Interviewer: Picture a surface where a greasy strip of strand runs between charged residues, beside a loop that exposes its own backbone. A binder has to bury oily side chains there without stranding a charge, and also satisfy the loop's polar groups. The surface belongs to a putative ATP-dependent zinc protease domain-containing protein from the DPANN group, and the binder is a nanobody.
The target sequence is: MQERVVLGLTESILVGKLEVIARIDTGATSSSIDKALVDKLNLGPVITSKIIKSASGTKERPVIKAVIQLKNIEIEDEFTVADRSHMTYPVLIGQPILKKGQFLIDPLKEVKK
The starting binder is: EVQLVESGGGLVQPGGSLRLSCAASGGDSSIYNIGWFRQAPGKEREFVAAINSKRGTTAYADSVKGRFTISADNSKNTAYLQMNSLKPEDTAVYYCAKLNVSGGFDWGQGTLVTVSS

A model of the two together, with the target as the first chain:
């Protein structure tokens, strides 16, 4: 039986050398990253776009690849770019990354930072 | 308010070459995360190529790899798409796009490329 790494609802991650807190969202079909962080770390280039429909209309969001370190596991995956300046966390980790890292989710686990 | 102006489109025979330019001006006219999309009649707009000019890294759609080359001149706020070995299926309106401050795209008006014998 392989032990799988357990994540809480938020986790500290590295994007490049920068530590940030990410929201862990099992309901999200994609991961996203704040535009300000993309600029700070000079991430990109854009590799495709994704059409996002919402109550305010249809938006075409850029998609980039980025490498993160989550629980000492290095994962490269796609992130949609969005303005997350009004959100608590600059990164949202969605299903593709959770599957790649084979993580378990424990809502009772707390981030000690 | 940023403006993106494409140029260099036209009619070319199969196997030919064209060089597209995208000049950025106004507002946030930096082009370090800029790229090209295209839209053929009756089809959805599709990604072609993009560059992060600060890192010198690029991305290409599989359909254009080896034939198209993206580059940028940051001193002129201009990105270029060199298109070689053109095929009829490359016929489309080509749009440049840059990442905007809201995490979306700013788009140019497009330049038509027609590849036909």
């Amino acid at each position: 039986m392989q032990e799988r790494v357990v994540l809480g609802l938020t986790e500290s991650i590295l994007v490049g050398k920068l530590e940030v807190i990410a929201r862990i969202d099992t309901g999200a079909t994609s991961s996203s990253i704040d535009k300000a962080l993309v600029d700070k770390l000079n991430l990109g280039p854009v590799i495709t776009s994704k059409i996002i429909k919402s109550a305010s209309g249809t938006k075409e969001r850029p998609v980039i690849k980025a490498v993160i370190q989550l629980k000492n596991i290095e994962i490269e995956d796609e992130f949609t770019v969005a303005d997350r300046s009004h959100m608590t966390y600059p990164v949202l980790i969605g299903q593709p990354i959770l599957k790649k890292g084979q993580f378990l989710i424990d809502p009772l686990k707390e981030v000690k930072k | 308010e940023v403006q993106l102006v494409e140029s260099g489109g036209g009619l070319v025979q199969p196997g030919g070459s064209l060089r597209l330019s995208c000049a950025a001006s106004g507002g946030d006219s930096s082009i370090y995360n800029i790229g090209w999309f295209r839209q053929a009649p009756g089809k959805e707009r599709e990604f072609v190529a993009a560059i992060n000019s600060k890192r010198g890294t690029t991305a290409y759609a599989d359909s254009v790899k080896g034939r198209f080359t993206i580059s940028a001149d940051n001193s002129k706020n201009t990105a270029y798409l060199q298109m070689n070995s053109l095929k009829p299926e490359d016929t489309a309106v080509y749009y440049c796009a840059k990442l905007n401050v809201s995490g979306g795209f700013d788009w140019g008006q497009g330049t038509l490329v027609t590849v036909s014998s």
How does the starting design meet that problem?

Designer: Structures and binding effects here are all computed estimates, and only experiments could confirm them. Residues are numbered straight along each chain, not by an antibody scheme. In the model, the binder's Phe105, in CDR3, packs on the target's Val46, Ser49, Glu60 and Pro62, while framework Phe47 covers Ile47 and Thr48. Framework Arg45 forms a salt bridge with the target's Glu60. Toward the loop, the side chains of Asn33, Asn52 and Arg55 hydrogen-bond to target backbone between Leu41 and Leu43.

Interviewer: The first step changes two neighbours in CDR3, Ser102Ile and Gly103Pro. What do the old residues do?

Designer: Ser102 pairs backbone to backbone with the target's Asp83. Gly103 lightly touches Lys35, Pro62, Val81 and Ala82. With both mutations, computed binding goes down sharply, and the incumbent stays the starting design. The model no longer settles on a placement it trusts, so there are no new contacts to read. Proline is rigid and may disturb this stretch of backbone, but the pair can't be separated.

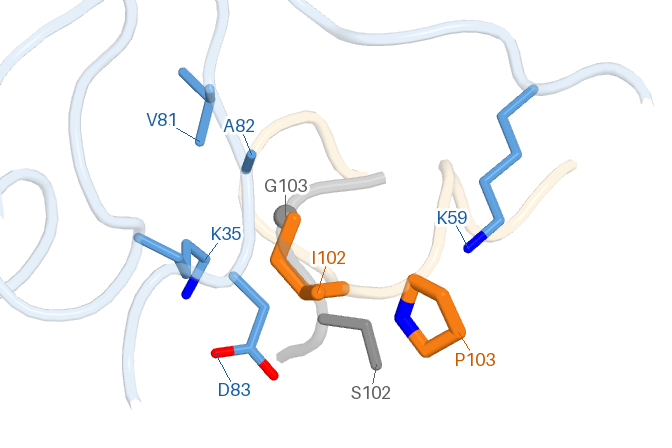
Close-up of Ser102Ile and Gly103Pro laid onto the earlier design's pose, with the old side chains gray, the new ones orange and the target's Lys35, Lys59, Val81, Ala82 and Asp83 blue. The close-ups each come from a single predicted structure, whose polar contacts are dashed; the discussion ignores those that don't recur across predictions.

Interviewer: Next, Gly103Glu by itself. The glycine sits lightly against Lys35, Pro62, Val81 and Ala82, so a negative charge would arrive near a lysine. How does it fare?

Designer: It is expected to reduce affinity by a large margin, and the incumbent is kept. Again no reliable docking emerges. Any attraction to Lys35 evidently doesn't pay for the change; a long, charged side chain probably fits poorly where there was none, close to Val81 and Ala82.

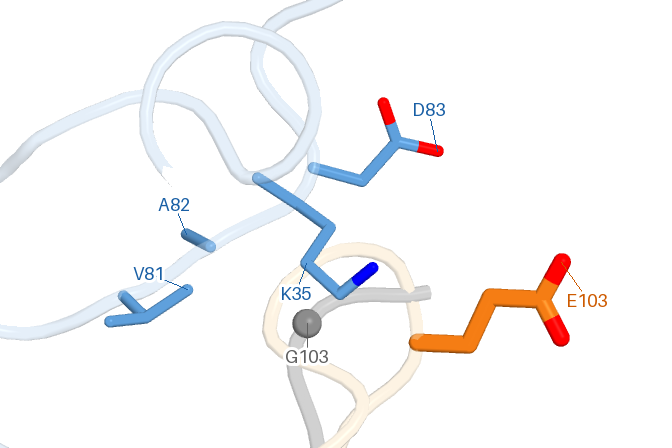
Close-up of Gly103Glu laid onto the earlier design's pose, with the target's Lys35, Val81, Ala82 and Asp83.

Interviewer: Then a double step: Lys54Asn in CDR2 and Phe105Glu in CDR3.

Designer: Lys54 only grazes the target's Asn42, whereas Phe105 lies across Val46, Ser49, Glu60 and Pro62. Together the mutations send computed binding down steeply, so the incumbent holds. The model finds no dependable arrangement. Replacing an aromatic ring with a negative charge near the target's own Glu60 is the likelier culprit, though nothing here isolates it from Lys54Asn.

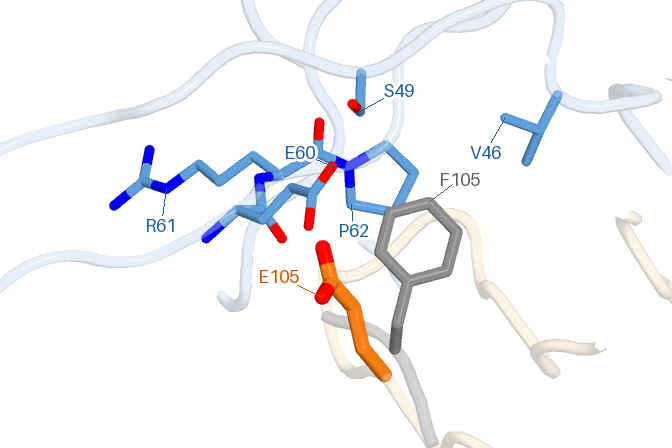
Close-up of Phe105Glu laid onto the earlier design's pose, with the target's Val46, Ser49, Glu60, Arg61 and Pro62.

Interviewer: The next pair stays hydrophobic: Ala50Val in CDR2 with Phe105Ile. Ala50 packs on the target's Val46, and Phe105 covers that same valine plus Ser49, Glu60 and Pro62. Does keeping the grease keep the binding?

Designer: Not in the predictions. A large loss of affinity is expected, and the incumbent is unchanged. No confident interface survives to compare. One mutation adds bulk and the other swaps a flat ring for a smaller branched chain; either could upset the packing, and this step can't say which.

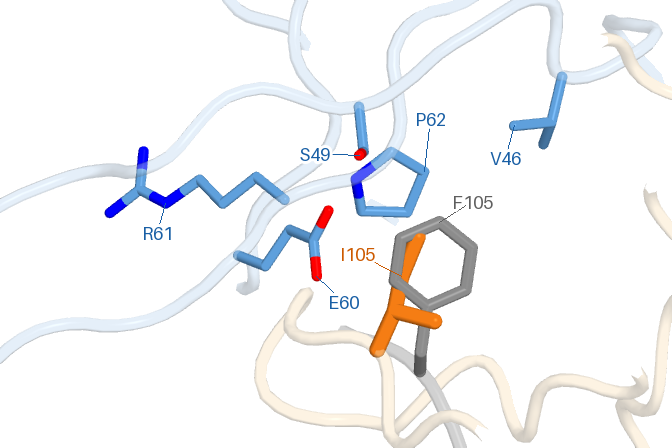
Close-up of Phe105Ile, with the target's Val46, Ser49, Glu60, Arg61 and Pro62.

Interviewer: Back to Gly103, with its light contacts to Lys35, Pro62, Val81 and Ala82. This time it becomes tryptophan: Gly103Trp.

Designer: Computed binding goes down heavily, and the incumbent remains. The model can't place this variant with any certainty. Tryptophan could in principle cover the nearby hydrophobic residues, but there is probably no room for so large a side chain.

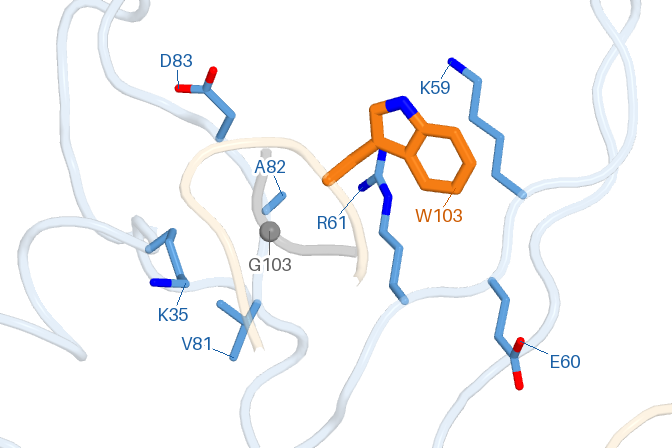
Close-up of Gly103Trp, with the target's Lys35, Lys59, Glu60, Arg61, Val81, Ala82 and Asp83.

Interviewer: What about the same large residue two positions earlier, Val101Trp? The valine only skims the target's Lys35.

Designer: This mutation is expected to reduce affinity, a plain drop rather than a collapse, and the incumbent stays. Here the new contacts are visible. Trp101 packs on Lys35, Val38, Val46 and Ile64, but the whole binder shifts. Ala50 and Ala59 gain contact with Pro45, and Phe105 with Thr48. In exchange, Asn33 loses its bond to the backbone of Leu43, Phe37 leaves Ser49, and Arg45 loses its salt bridge with Glu60. The new hydrophobic contact probably doesn't repay those polar losses.

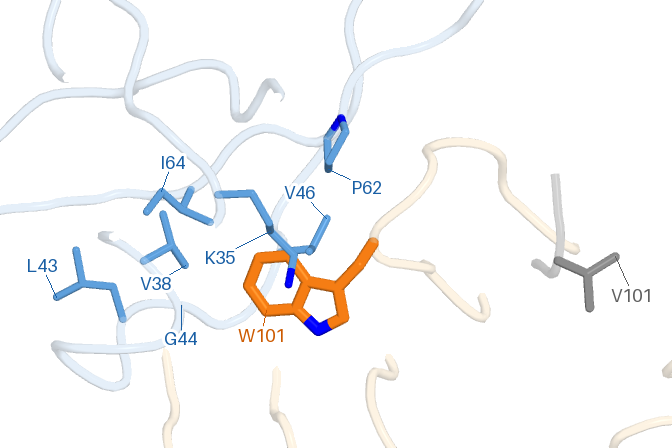
Close-up of Val101Trp, with the old binder laid onto the new pose and the target's Lys35, Val38, Leu43, Gly44, Val46, Pro62 and Ile64.

Interviewer: Asn33Gly comes next, in CDR1. The asparagine's side chain hydrogen-bonds to the backbone of the target's Leu43.

Designer: Computed binding falls a long way, leaving the incumbent in place. No trustworthy pose remains. Glycine has no side chain with which to make that bond, which is a likely reason for the loss.

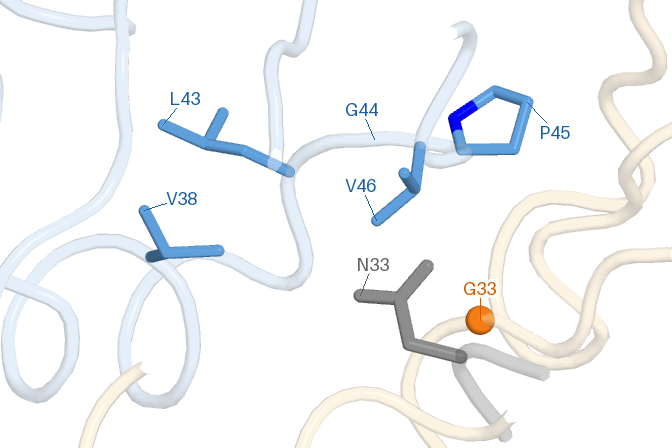
Close-up of Asn33Gly, with the target's Val38, Leu43, Gly44, Pro45 and Val46.

Interviewer: Another CDR3 pair: Asn100Phe and Ser102Asn. Asn100 lightly touches Lys35, and Ser102 has the backbone pairing with Asp83.

Designer: The pair is predicted to cost a great deal of affinity, and the incumbent carries on. The model offers no firm placement, so the contacts don't explain the result. Both new side chains are larger, which may strain the loop, but their effects can't be told apart.

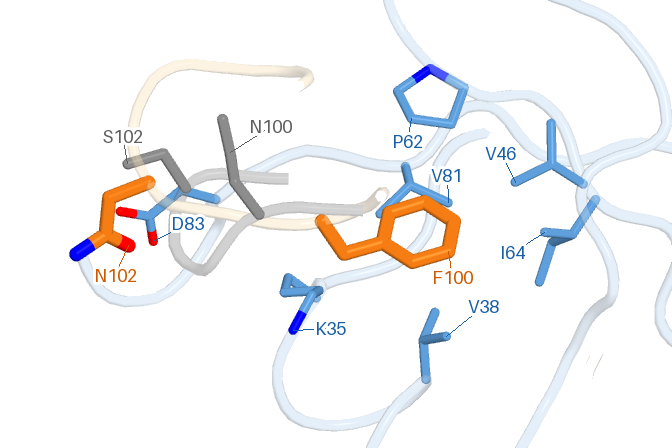
Close-up of Asn100Phe and Ser102Asn laid onto the earlier design's pose, with the target's Lys35, Val38, Val46, Pro62, Ile64, Val81 and Asp83.

Interviewer: Asn52Asp is a subtle one, nearly the same size. What does Asn52 do?

Designer: Its side chain hydrogen-bonds to the backbone of the target's Asn42 and Leu43, and it packs on Gly44 and Pro45. With aspartate there, computed binding goes down by a large amount; the incumbent is retained. The interface is no longer predicted with confidence. Since size hardly changes, the new negative charge in place of a neutral amide is the probable problem.

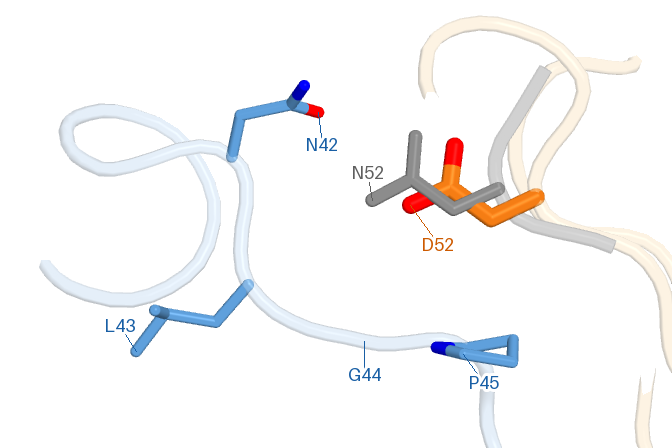
Close-up of Asn52Asp, with the target's Asn42, Leu43, Gly44 and Pro45.

Interviewer: Now two mutations to arginine, Lys54Arg in CDR2 and Val101Arg in CDR3. Lys54 grazes Asn42, and Val101 grazes Lys35.

Designer: Computed binding goes up, and the double mutant becomes the incumbent. Arg54 now hydrogen-bonds to the target's Asn42, while Arg101 still only brushes Lys35. The new bond is a reasonable explanation, since a second positive charge near Lys35 has no obvious benefit. Still, the two arrive together, so the credit stays shared.

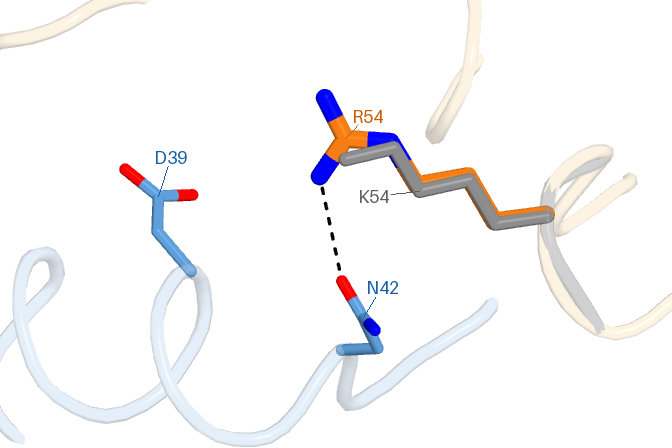
Close-up of Lys54Arg, with the target's Asp39 and Asn42.

Interviewer: With Arg54 and Arg101 carried forward, the next step is Gly103Ser, about the smallest polar side chain available. The glycine lies lightly against Lys35, Pro62, Val81, Ala82 and Asp83.

Designer: A severe loss of affinity is predicted, and the incumbent stands. Once more the model commits to no pose. Serine is small and uncharged, so neither great bulk nor charge is needed to cause trouble; position 103 may simply lack room for a side chain.

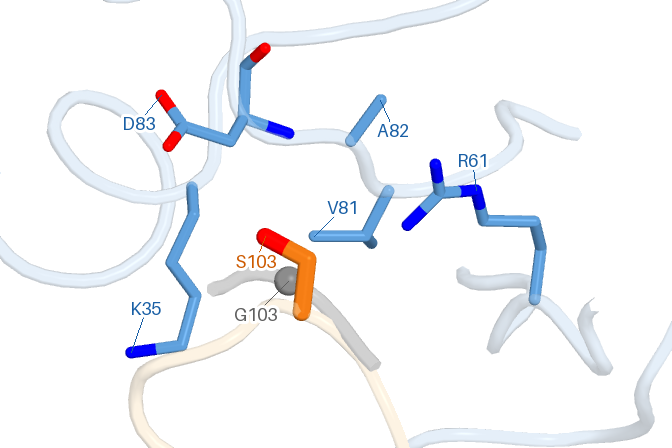
Close-up of Gly103Ser, with the target's Lys35, Arg61, Val81, Ala82 and Asp83.

Interviewer: And its neighbour? Gly104Met puts a long, oily chain where glycine barely meets the target's Pro62.

Designer: It is expected to reduce affinity greatly, so the incumbent persists. Met104 gains only a faint contact with Glu60 beside the one with Pro62, and Ser102 loses its backbone bond to Asp83. The added bulk probably disturbs the loop next door and brings little in return.

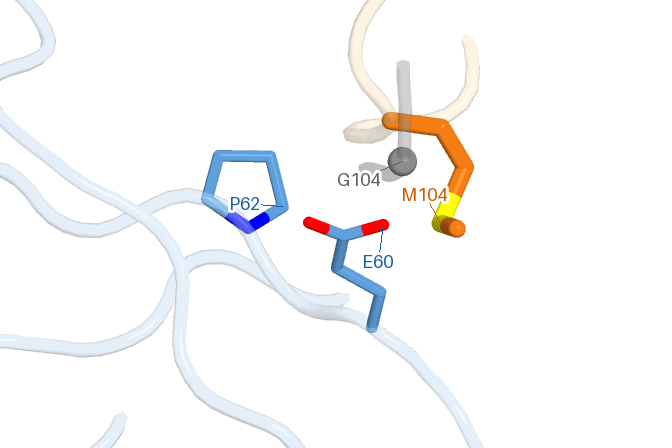
Close-up of Gly104Met, with the target's Glu60 and Pro62.

Interviewer: Position 101 returns, this time as Arg101Trp. The arginine only skims Lys35.

Designer: Computed binding holds roughly level, and the incumbent keeps its arginine. Trp101 makes the same slight contact with Lys35, which fits a near-neutral result. Unlike the earlier valine-to-tryptophan step, this one replaces arginine and has Arg54 present, so the two comparisons aren't equivalent.

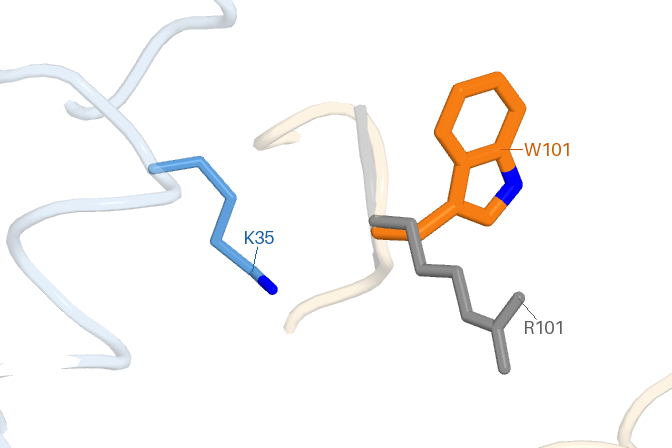
Close-up of Arg101Trp, with the target's Lys35.

Interviewer: Arg55His, in CDR2, touches a busier spot. Arg55 hydrogen-bonds through its side chain to the backbone of the target's Leu41 and Asn42, and packs on Asn42. What does histidine do?

Designer: It is expected to enhance affinity, and it joins the incumbent. His55 keeps the bond to the backbone of Asn42 and the packing there, but gives up Leu41. Nearby, the binder's Thr57 now packs on Pro45. A smaller side chain may let this region sit better, though the contacts explain the gain only in part.

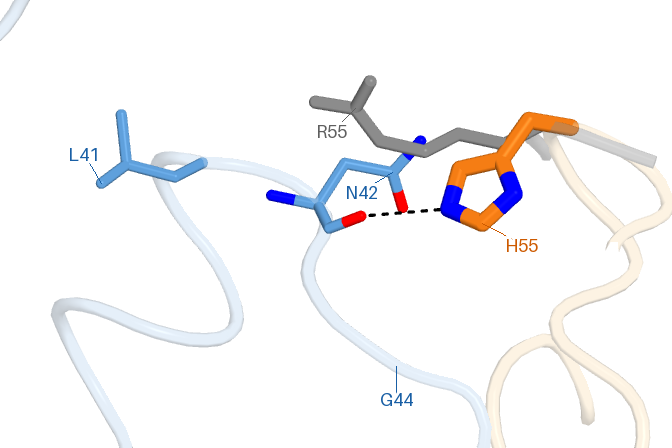
Close-up of Arg55His, with the target's Leu41, Asn42 and Gly44.

Interviewer: Ala50Val now gets a step of its own, with Ala50 still packing on Val46.

Designer: Down goes computed binding, by a wide margin, and the incumbent is untouched. No pose can be relied on. Alanine and valine are both hydrophobic, so the extra size is the likely fault. That makes Ala50Val a credible contributor to the earlier failure with Phe105Ile, without clearing its partner.

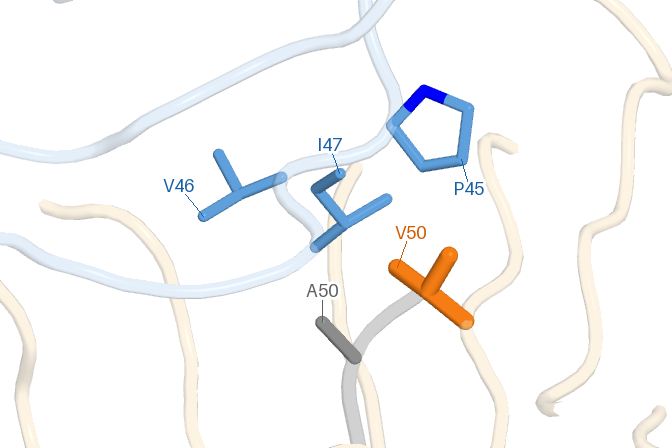
Close-up of Ala50Val, with the target's Pro45, Val46 and Ile47.

Interviewer: Then the opposite direction at the same position, Ala50Gly, which gives up the methyl group that packs on Val46.

Designer: The change is predicted to strengthen binding, and it becomes part of the incumbent. Gly50 makes only light contact with Pro45 and Val46. Less contact with better computed binding suggests a tight spot, in keeping with the valine result.

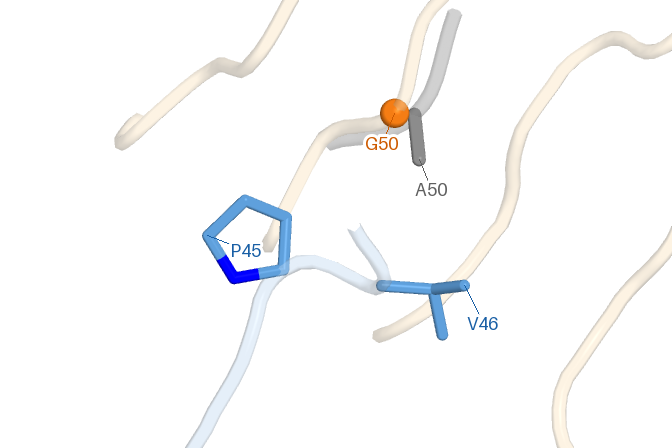
Close-up of Ala50Gly, with the target's Pro45 and Val46.

Interviewer: Next, Gly103Asp with Phe105Ile. Gly103 touches Lys35, Pro62, Val81 and Ala82 lightly; Phe105 packs on Val46, Ser49, Glu60 and Pro62. Positive residues lie close by, so can aspartate find a partner?

Designer: It finds two, yet computed binding goes down drastically and the incumbent is kept. Asp103 forms salt bridges with the target's Lys59 and Arg61 and packs on Ala82 and Asp83. Ile105, however, retains only Pro62. The lost packing and a negative charge beside Asp83 may outweigh the salt bridges, but the two mutations' shares are unknown.

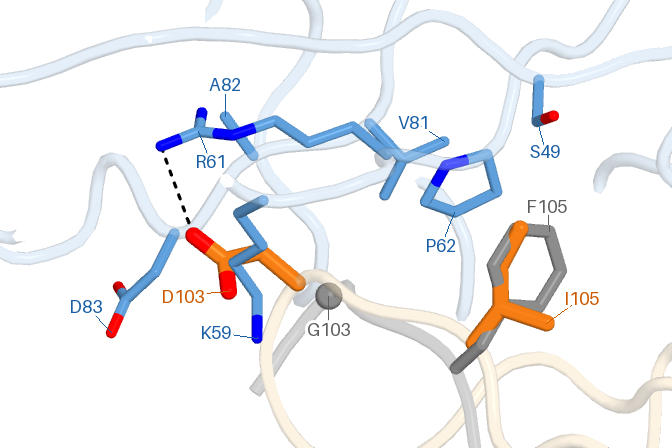
Close-up of Gly103Asp and Phe105Ile, with the target's Ser49, Lys59, Arg61, Pro62, Val81, Ala82 and Asp83.

Interviewer: Which design stands at the end, and how does it compare with the start?

Designer: The best is the incumbent with Ala50Gly, Lys54Arg, Arg55His and Val101Arg. Its computed binding is far better than the starting design's, and its interface is predicted with confidence. Arg54 now packs on the target's Asn42, and Asn52 bonds to that residue's side chain as well as to the loop backbone.
The final sequence is: EVQLVESGGGLVQPGGSLRLSCAASGGDSSIYNIGWFRQAPGKEREFVAGINSRHGTTAYADSVKGRFTISADNSKNTAYLQMNSLKPEDTAVYYCAKLNRSGGFDWGQGTLVTVSS

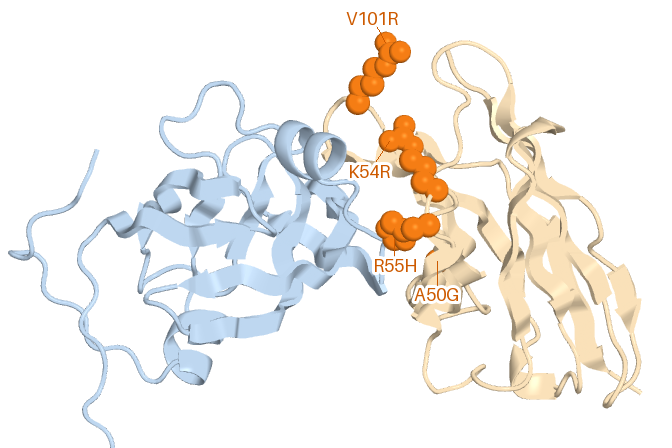
The whole final complex, with the target pale blue, the binder pale orange and the side chains that differ from the start as orange spheres.

Interviewer: So what does this target want from a binder?

Designer: The predictions favor an aromatic at 105, over Val46, Ser49, Glu60 and Pro62. Glutamate and isoleucine there both accompany large losses, though always with a second mutation. Phe47 on the strand and Arg45 paired with Glu60 recur in the final model, but neither is tested directly.

Against the loop, they favor neutral amides at 33 and 52, which reach the backbone of Asn42 and Leu43. Removing the first side chain or charging the second is costly. Histidine beats arginine at 55, and arginine at 54 looks useful, with its credit shared with position 101. There, arginine and tryptophan come out about even in the later background.

Small residues matter just as much. At 50, glycine is favored over alanine, and alanine over valine. At 103, glutamate, tryptophan and serine each fail alone in the predictions, and proline and aspartate fail in company, so glycine is the one to keep. Methionine at 104 also does badly. The things to avoid are bulk at 50, 103 and 104, and the assumption that a new contact or salt bridge must pay for what it displaces.